# Minibinder design against a Desulfosarcina widdelii methyltransferase

The target was a methyltransferase from Desulfosarcina widdelii, possibly a single domain of the full protein.

Target sequence: MRKFTEGLVDTETIVEALDIQPGQTIIDAGCGTGYMSRIFSRVVTLSGKIYAVDRDSYFIEKLSEETEGGNIEAIQSDIAQLDGLDDRIADLIYAATVIHALSRPQLTAFIKEARRLLKPDARLAIVEIEKKETPFGPAIENRTSPEELVEKVPMVPLKTVRAGDHFYMQVFLNSEK

The site took in the target's N-terminal segment, including R2 and F4, the surface around Y35 and Y58, and a largely nonpolar patch including T97, H100, P135, F136 and F167. The starting design was a 66-residue minibinder with an N-terminal loop and three helices.

Starting sequence: MFEFELNPEQDELFEEVLKENGISESDFTEEDLNMIFFGIRMMPADLSKEEKKEHLKKMMFRMLKR

All structures and binding effects described here were inferred by computation, not observed in experiments. Each candidate was made from the incumbent, the best design up to that point, and compared with it. Mutations always refer to the binder.

## Helix 1, the loops and helix 3

The first candidate carried E15->D. In helix 1, E15 had packed against target R2 and formed a salt bridge with it. The variant and the incumbent were predicted to bind about equally, so the starting design stayed. D15 gave up the packing but kept the salt bridge, suggesting that a shorter acid could still serve the arginine.

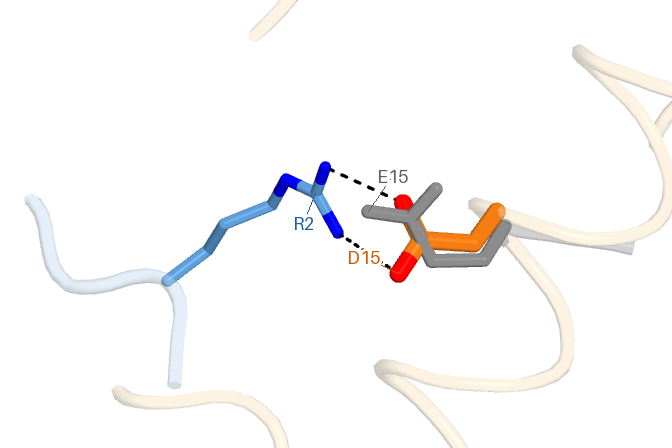
E15->D beside target R2, with the old side chain in gray, the new one in orange and target residues in blue. These views use one predicted model apiece and draw its polar contacts as dashes; only those that persist from model to model count as bonds in the text.

M63->F changed a helix 3 residue that had only grazed target P135. The variant's modelled engagement with the target remained steady, and it was not kept. F63 did pack on P135, as aromatic rings often do against proline, but this peripheral contact apparently added little.

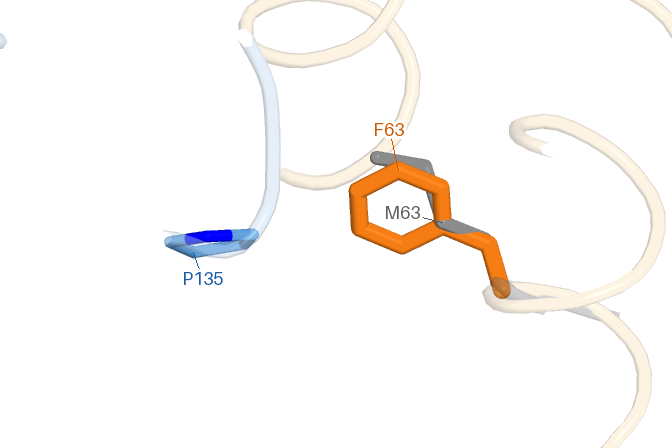
M63->F near target P135.

D11->V removed a helix 1 acid that had packed on target M1 and paired with target R2. Taken on its own, the mutation appeared neutral for predicted binding, and the incumbent stood. V11 only brushed R2, and binder E3 lost its backbone hydrogen bonds to target F4 and G7. Binder E15 and E25 may have been enough to satisfy the arginine.

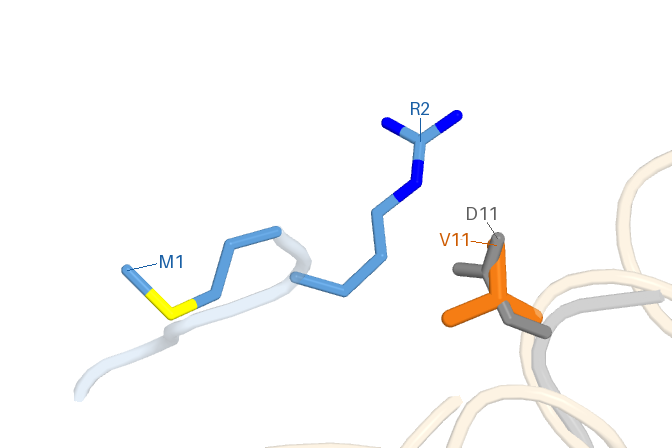
D11->V with target M1 and R2.

E5->R reversed a charge in the N-terminal loop. E5 had packed on target M1, K3 and Y58, with a hydrogen bond to Y58 and a salt bridge to target K62. Per the model, the mutation probably left recognition intact, and it was not adopted. R5 found a salt bridge with target E66 but sat near the like charge of K3, while binder F2 moved onto target Y35, R38 and I39. Gains and losses plausibly cancelled.

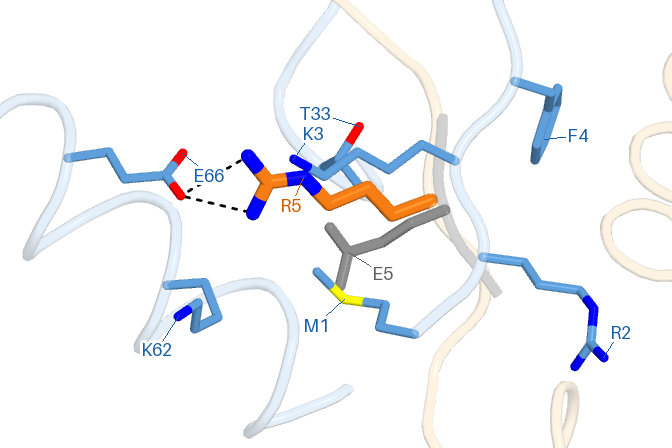
E5->R among target residues including M1, K3, T33, K62 and E66.

The next candidate combined E15->D with E25->Q. Both glutamates, E25 from a loop, had formed salt bridges with target R2. With the pair introduced, the computed interaction persisted much as before, so the incumbent remained. D15 held its salt bridge and Q25 hydrogen-bonded to R2. A neutral partner seemed adequate with other acids close by.

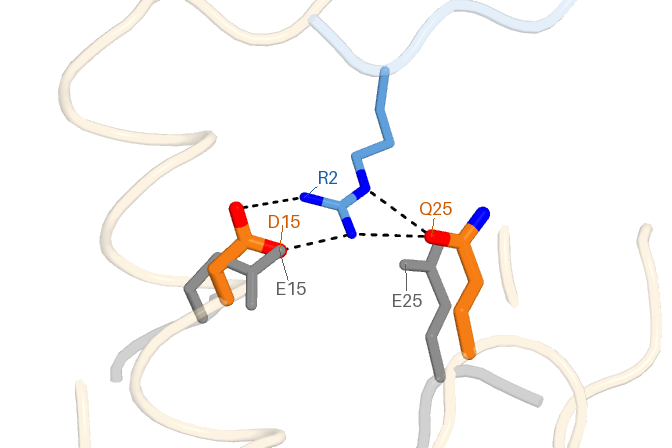
E15->D and E25->Q around target R2.

L6->Y came together with R62->D. L6, in the N-terminal loop, had packed on target R2 and hydrogen-bonded to it backbone to backbone; R62, in helix 3, had no consistent target contact. Against the incumbent, the variant was predicted to bind far more weakly and was dropped. It could not be placed on the target with confidence, so no new contacts could be read. Tyrosine may have crowded the backbone pairing, or the charge reversal may have disturbed helix 3, but neither mutation was tested alone.

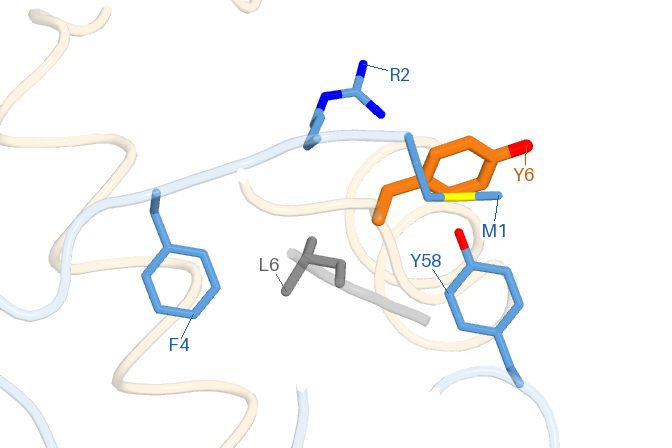
L6->Y with target M1, R2, F4 and Y58, the variant overlaid on the earlier design's pose.

F2->I altered the tip of the N-terminal loop, where F2 had rested on target K3 and F4. Predicted engagement held steady, leaving the incumbent in place. I2 settled on target Y35 and I39 instead, and binder E3 lost its backbone bonds to target F4 and G7. The tip seemed able to trade one resting place for another.

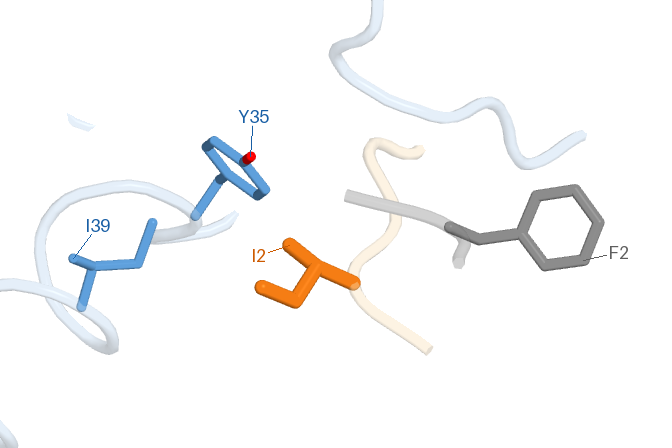
F2->I near target Y35 and I39, with the old binder overlaid on the new pose.

F2->S was then paired with F37->Y. F2 had contacted target K3 and F4, while F37, in helix 2, had packed on target R2 and F4. Taken together, the mutations appeared binding-neutral in the model and were not retained. S2 made only glancing contact with target Y35, which binder F4 now packed against. Y37 preserved the old packing, presumably because it offered the same ring.

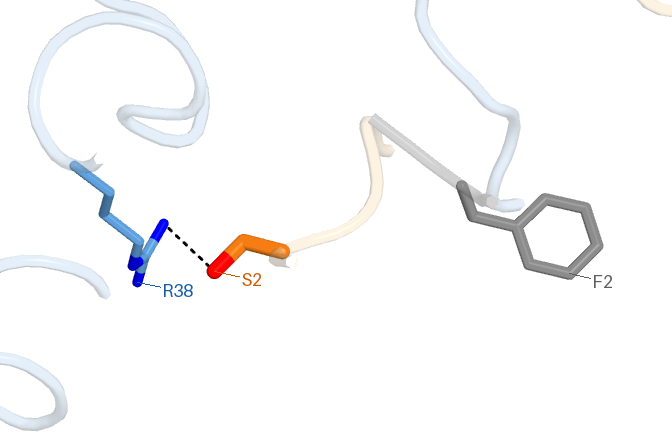
F2->S near target R38, with the old binder overlaid on the new pose.

## The proline-rich target loop and the N-terminal contacts

M59->T changed a helix 3 residue that had lightly touched target P135 and F136. Per the model, it probably enhanced recognition of the target, and this candidate became the incumbent. T59 merely skimmed P135, so the contacts did not explain the gain. A smaller side chain might have let the helices settle better against this loop.

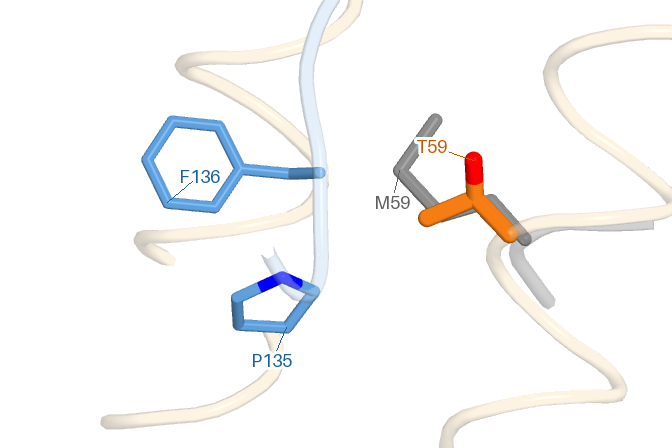
M59->T beside target P135 and F136.

H55->E replaced a helix 3 histidine that had hydrogen-bonded to the backbone of target G137. Once it was introduced, the predicted interaction was essentially unaltered, and the M59->T design stayed. E55 made no lasting target contact, which suggested that the hydrogen bond had contributed little.

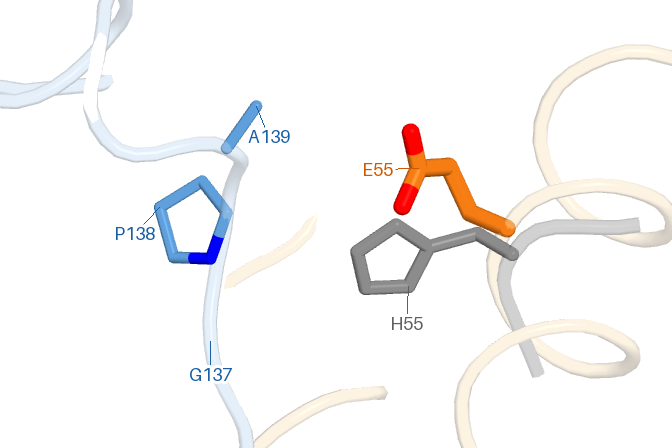
H55->E next to target G137, P138 and A139.

F2->S was next tried alone. In this incumbent, F2 had packed on target F4 and T5. The two designs were expected to bind about the same, and the serine was not kept. S2 scarcely reached target R38, while binder F4 gained packing on target Y35 and binder R41 on target F4. Neighbors may have made up for the missing ring.

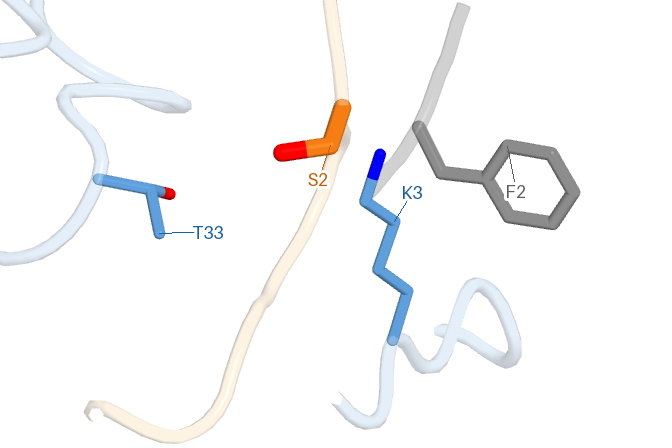
F2->S with target K3 and T33, the old binder overlaid on the new pose.

M35->N put a polar group in helix 2, where M35 had packed on target L8, P135 and F136. The variant's predicted engagement faded, and it was set aside. N35 retained only F136. Elsewhere, binder M1 and E5 gained packing on target Y35 and F59, respectively, and binder N7 lost it on target Y58. A short amide probably filled this nonpolar recess less well than a long, flexible methionine, and would be costlier to shield from water.

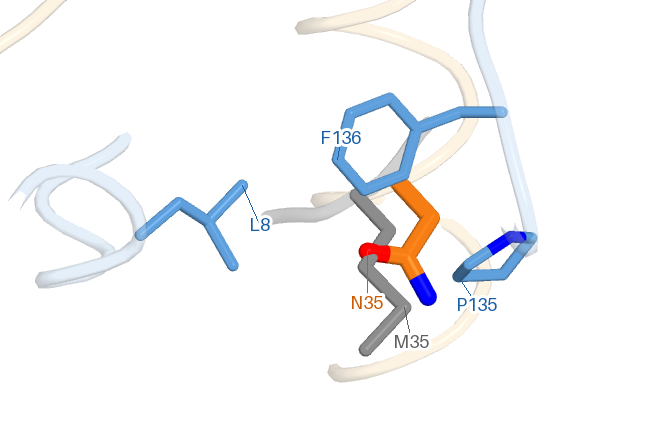
M35->N against target L8, P135 and F136.

E3->D was combined with F37->M. The backbone of E3 had hydrogen-bonded to target T33, and F37 had packed on target R2 and F4. Jointly, the mutations appeared neutral for computed binding, so the incumbent held. D3 lay against target K3 without the T33 bond. M37 kept both packing partners, suggesting that a sizeable nonpolar side chain could stand in for the ring.

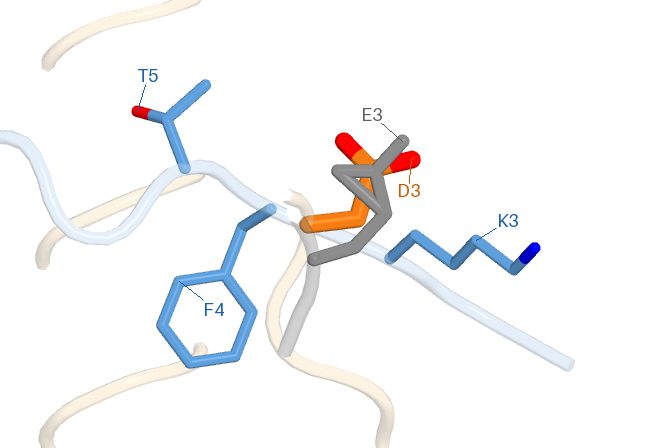
E3->D with target K3, F4 and T5.

F4->E introduced an acid into the N-terminal loop. Binder F4 had packed on target F4 and hydrogen-bonded to it through the backbone. Per the model, the mutation probably improved recognition, and it joined M59->T in a new incumbent. E4 kept both interactions, added packing on target E6 and Y35, and hydrogen-bonded to target T33 as binder E3 let go of that residue. Binder F2 also gained packing on target Y35 and R38, and binder R41 on target F59. Glutamate likely suited the spot because its methylenes could pack while its carboxylate reached a polar partner.

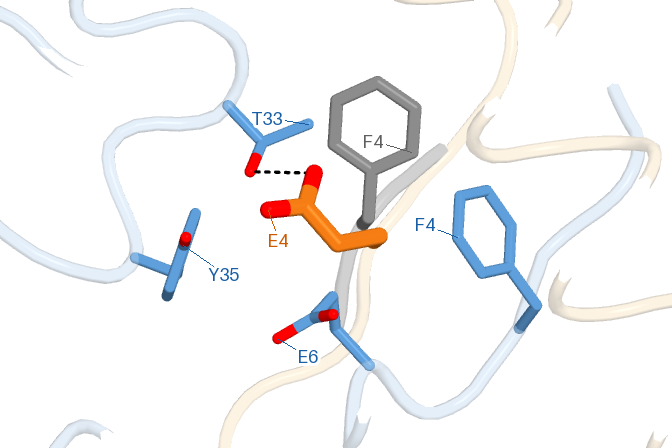
F4->E among target F4, E6, T33 and Y35.

F2->N changed the loop tip, which by then packed on target Y35, R38 and I39. With asparagine in place, the modelled interaction persisted at about the same strength, and the incumbent was unchanged. N2 packed on target E6 and Y35, hydrogen-bonding to the backbone of E6 and to Y35. As with isoleucine and serine, the result suggested an adaptable position with no need for a ring.

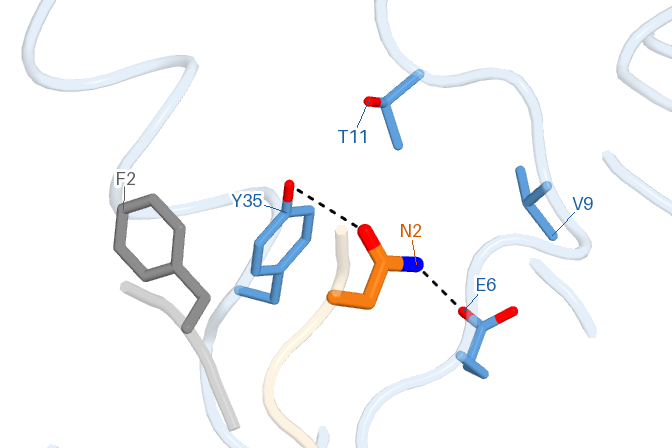
F2->N near target E6, V9, T11 and Y35, with the old binder overlaid on the new pose.

## The helical face and the loop after helix 2

Q10->A arrived with F37->N. Q10, in helix 1, had just grazed target F59, and F37 had packed on target R2 and F4. Relative to the incumbent, the variant was predicted to bind much more weakly and was discarded. A10 packed on R2. N37 hydrogen-bonded to R2 and the backbone of target K3 and packed on both, but left target F4. Binder N7 also came away from target Y58 and F59. Since tyrosine and methionine had been tolerated at position 37, lost nonpolar bulk was a plausible cause, although Q10->A could have contributed.

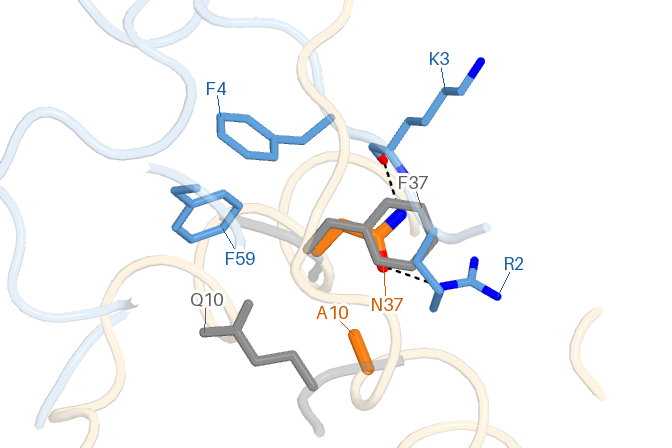
Q10->A and F37->N with target R2, K3, F4 and F59.

H55->E was tested again in the current background, where H55 packed on target P138 as well as bonding to the G137 backbone. Predicted engagement remained level, and histidine stayed. E55 sat at the fringe of target G137, P138 and A139, while binder T59 gained packing on target F136. The histidine's contacts again seemed dispensable.

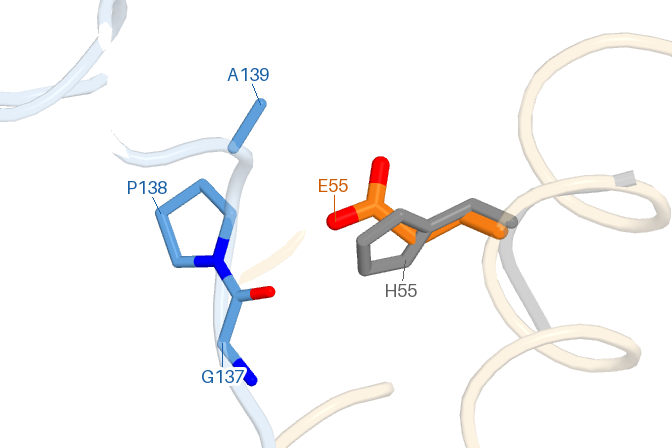
H55->E alongside target G137, P138 and A139.

P44->L and A45->P changed adjacent residues in the loop after helix 2. P44 had packed on target A101, and A45 had lightly touched target R55. Taken together, they appeared to favor binding in the model, and the candidate became the incumbent. L44 packed on target H100, A101 and N142, and P45 on A101. Leucine probably extended the nonpolar contact while the relocated proline kept the loop stiff, but their contributions were not separated.

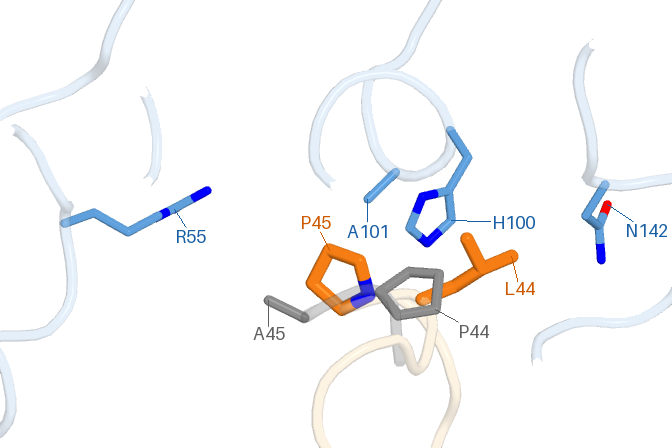
P44->L and A45->P with target R55, H100, A101 and N142.

## The resulting interface

That candidate was the best overall, carrying F4->E, P44->L, A45->P and M59->T. It was predicted to bind far better than the starting design, with a confidently modelled interface.

Final sequence: MFEEELNPEQDELFEEVLKENGISESDFTEEDLNMIFFGIRMMLPDLSKEEKKEHLKKTMFRMLKR

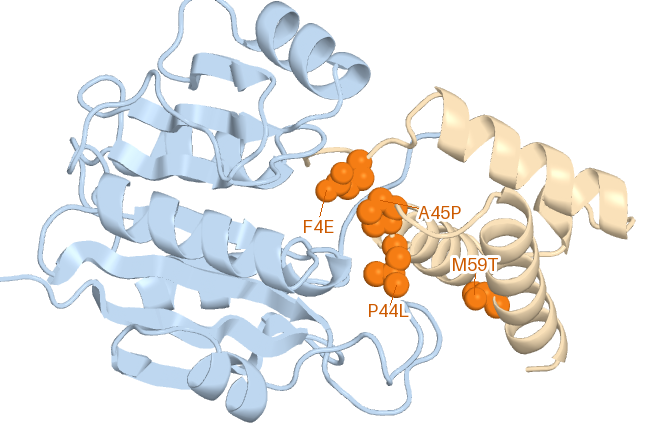
The whole final complex, with the target in pale blue, the binder in pale orange and side chains that differ from the start as orange spheres.

The predictions favored a binder that paired its backbone with the target's N-terminal segment and covered the neighboring patch with nonpolar side chains. Binder E4 and L6 supplied the pairing, to target F4 and R2, and glutamate was preferred to phenylalanine at position 4, where it also reached target T33. Binder D11, E15 and E25 surrounded target R2, though the salt bridge from either D11 or E25 could be spared.

On helix 2, the predictions favored a long nonpolar residue at 35, facing target L8, P135 and F136, and were compatible with phenylalanine, tyrosine or methionine at 37. Binder F38 and M42 packed across the patch around target T97 and F167, but were never varied. Leucine and proline were favored as a pair at 44 and 45, near target H100 and A101, as was threonine over methionine at 59, for unclear reasons. Binder positions 2, 3, 5, 55 and 63 accepted the replacements tried without a predicted gain.

The predictions argued against asparagine at 35, and against the pairs Q10->A with F37->N and L6->Y with R62->D. Where this target presented a nonpolar surface, they favored keeping it well covered.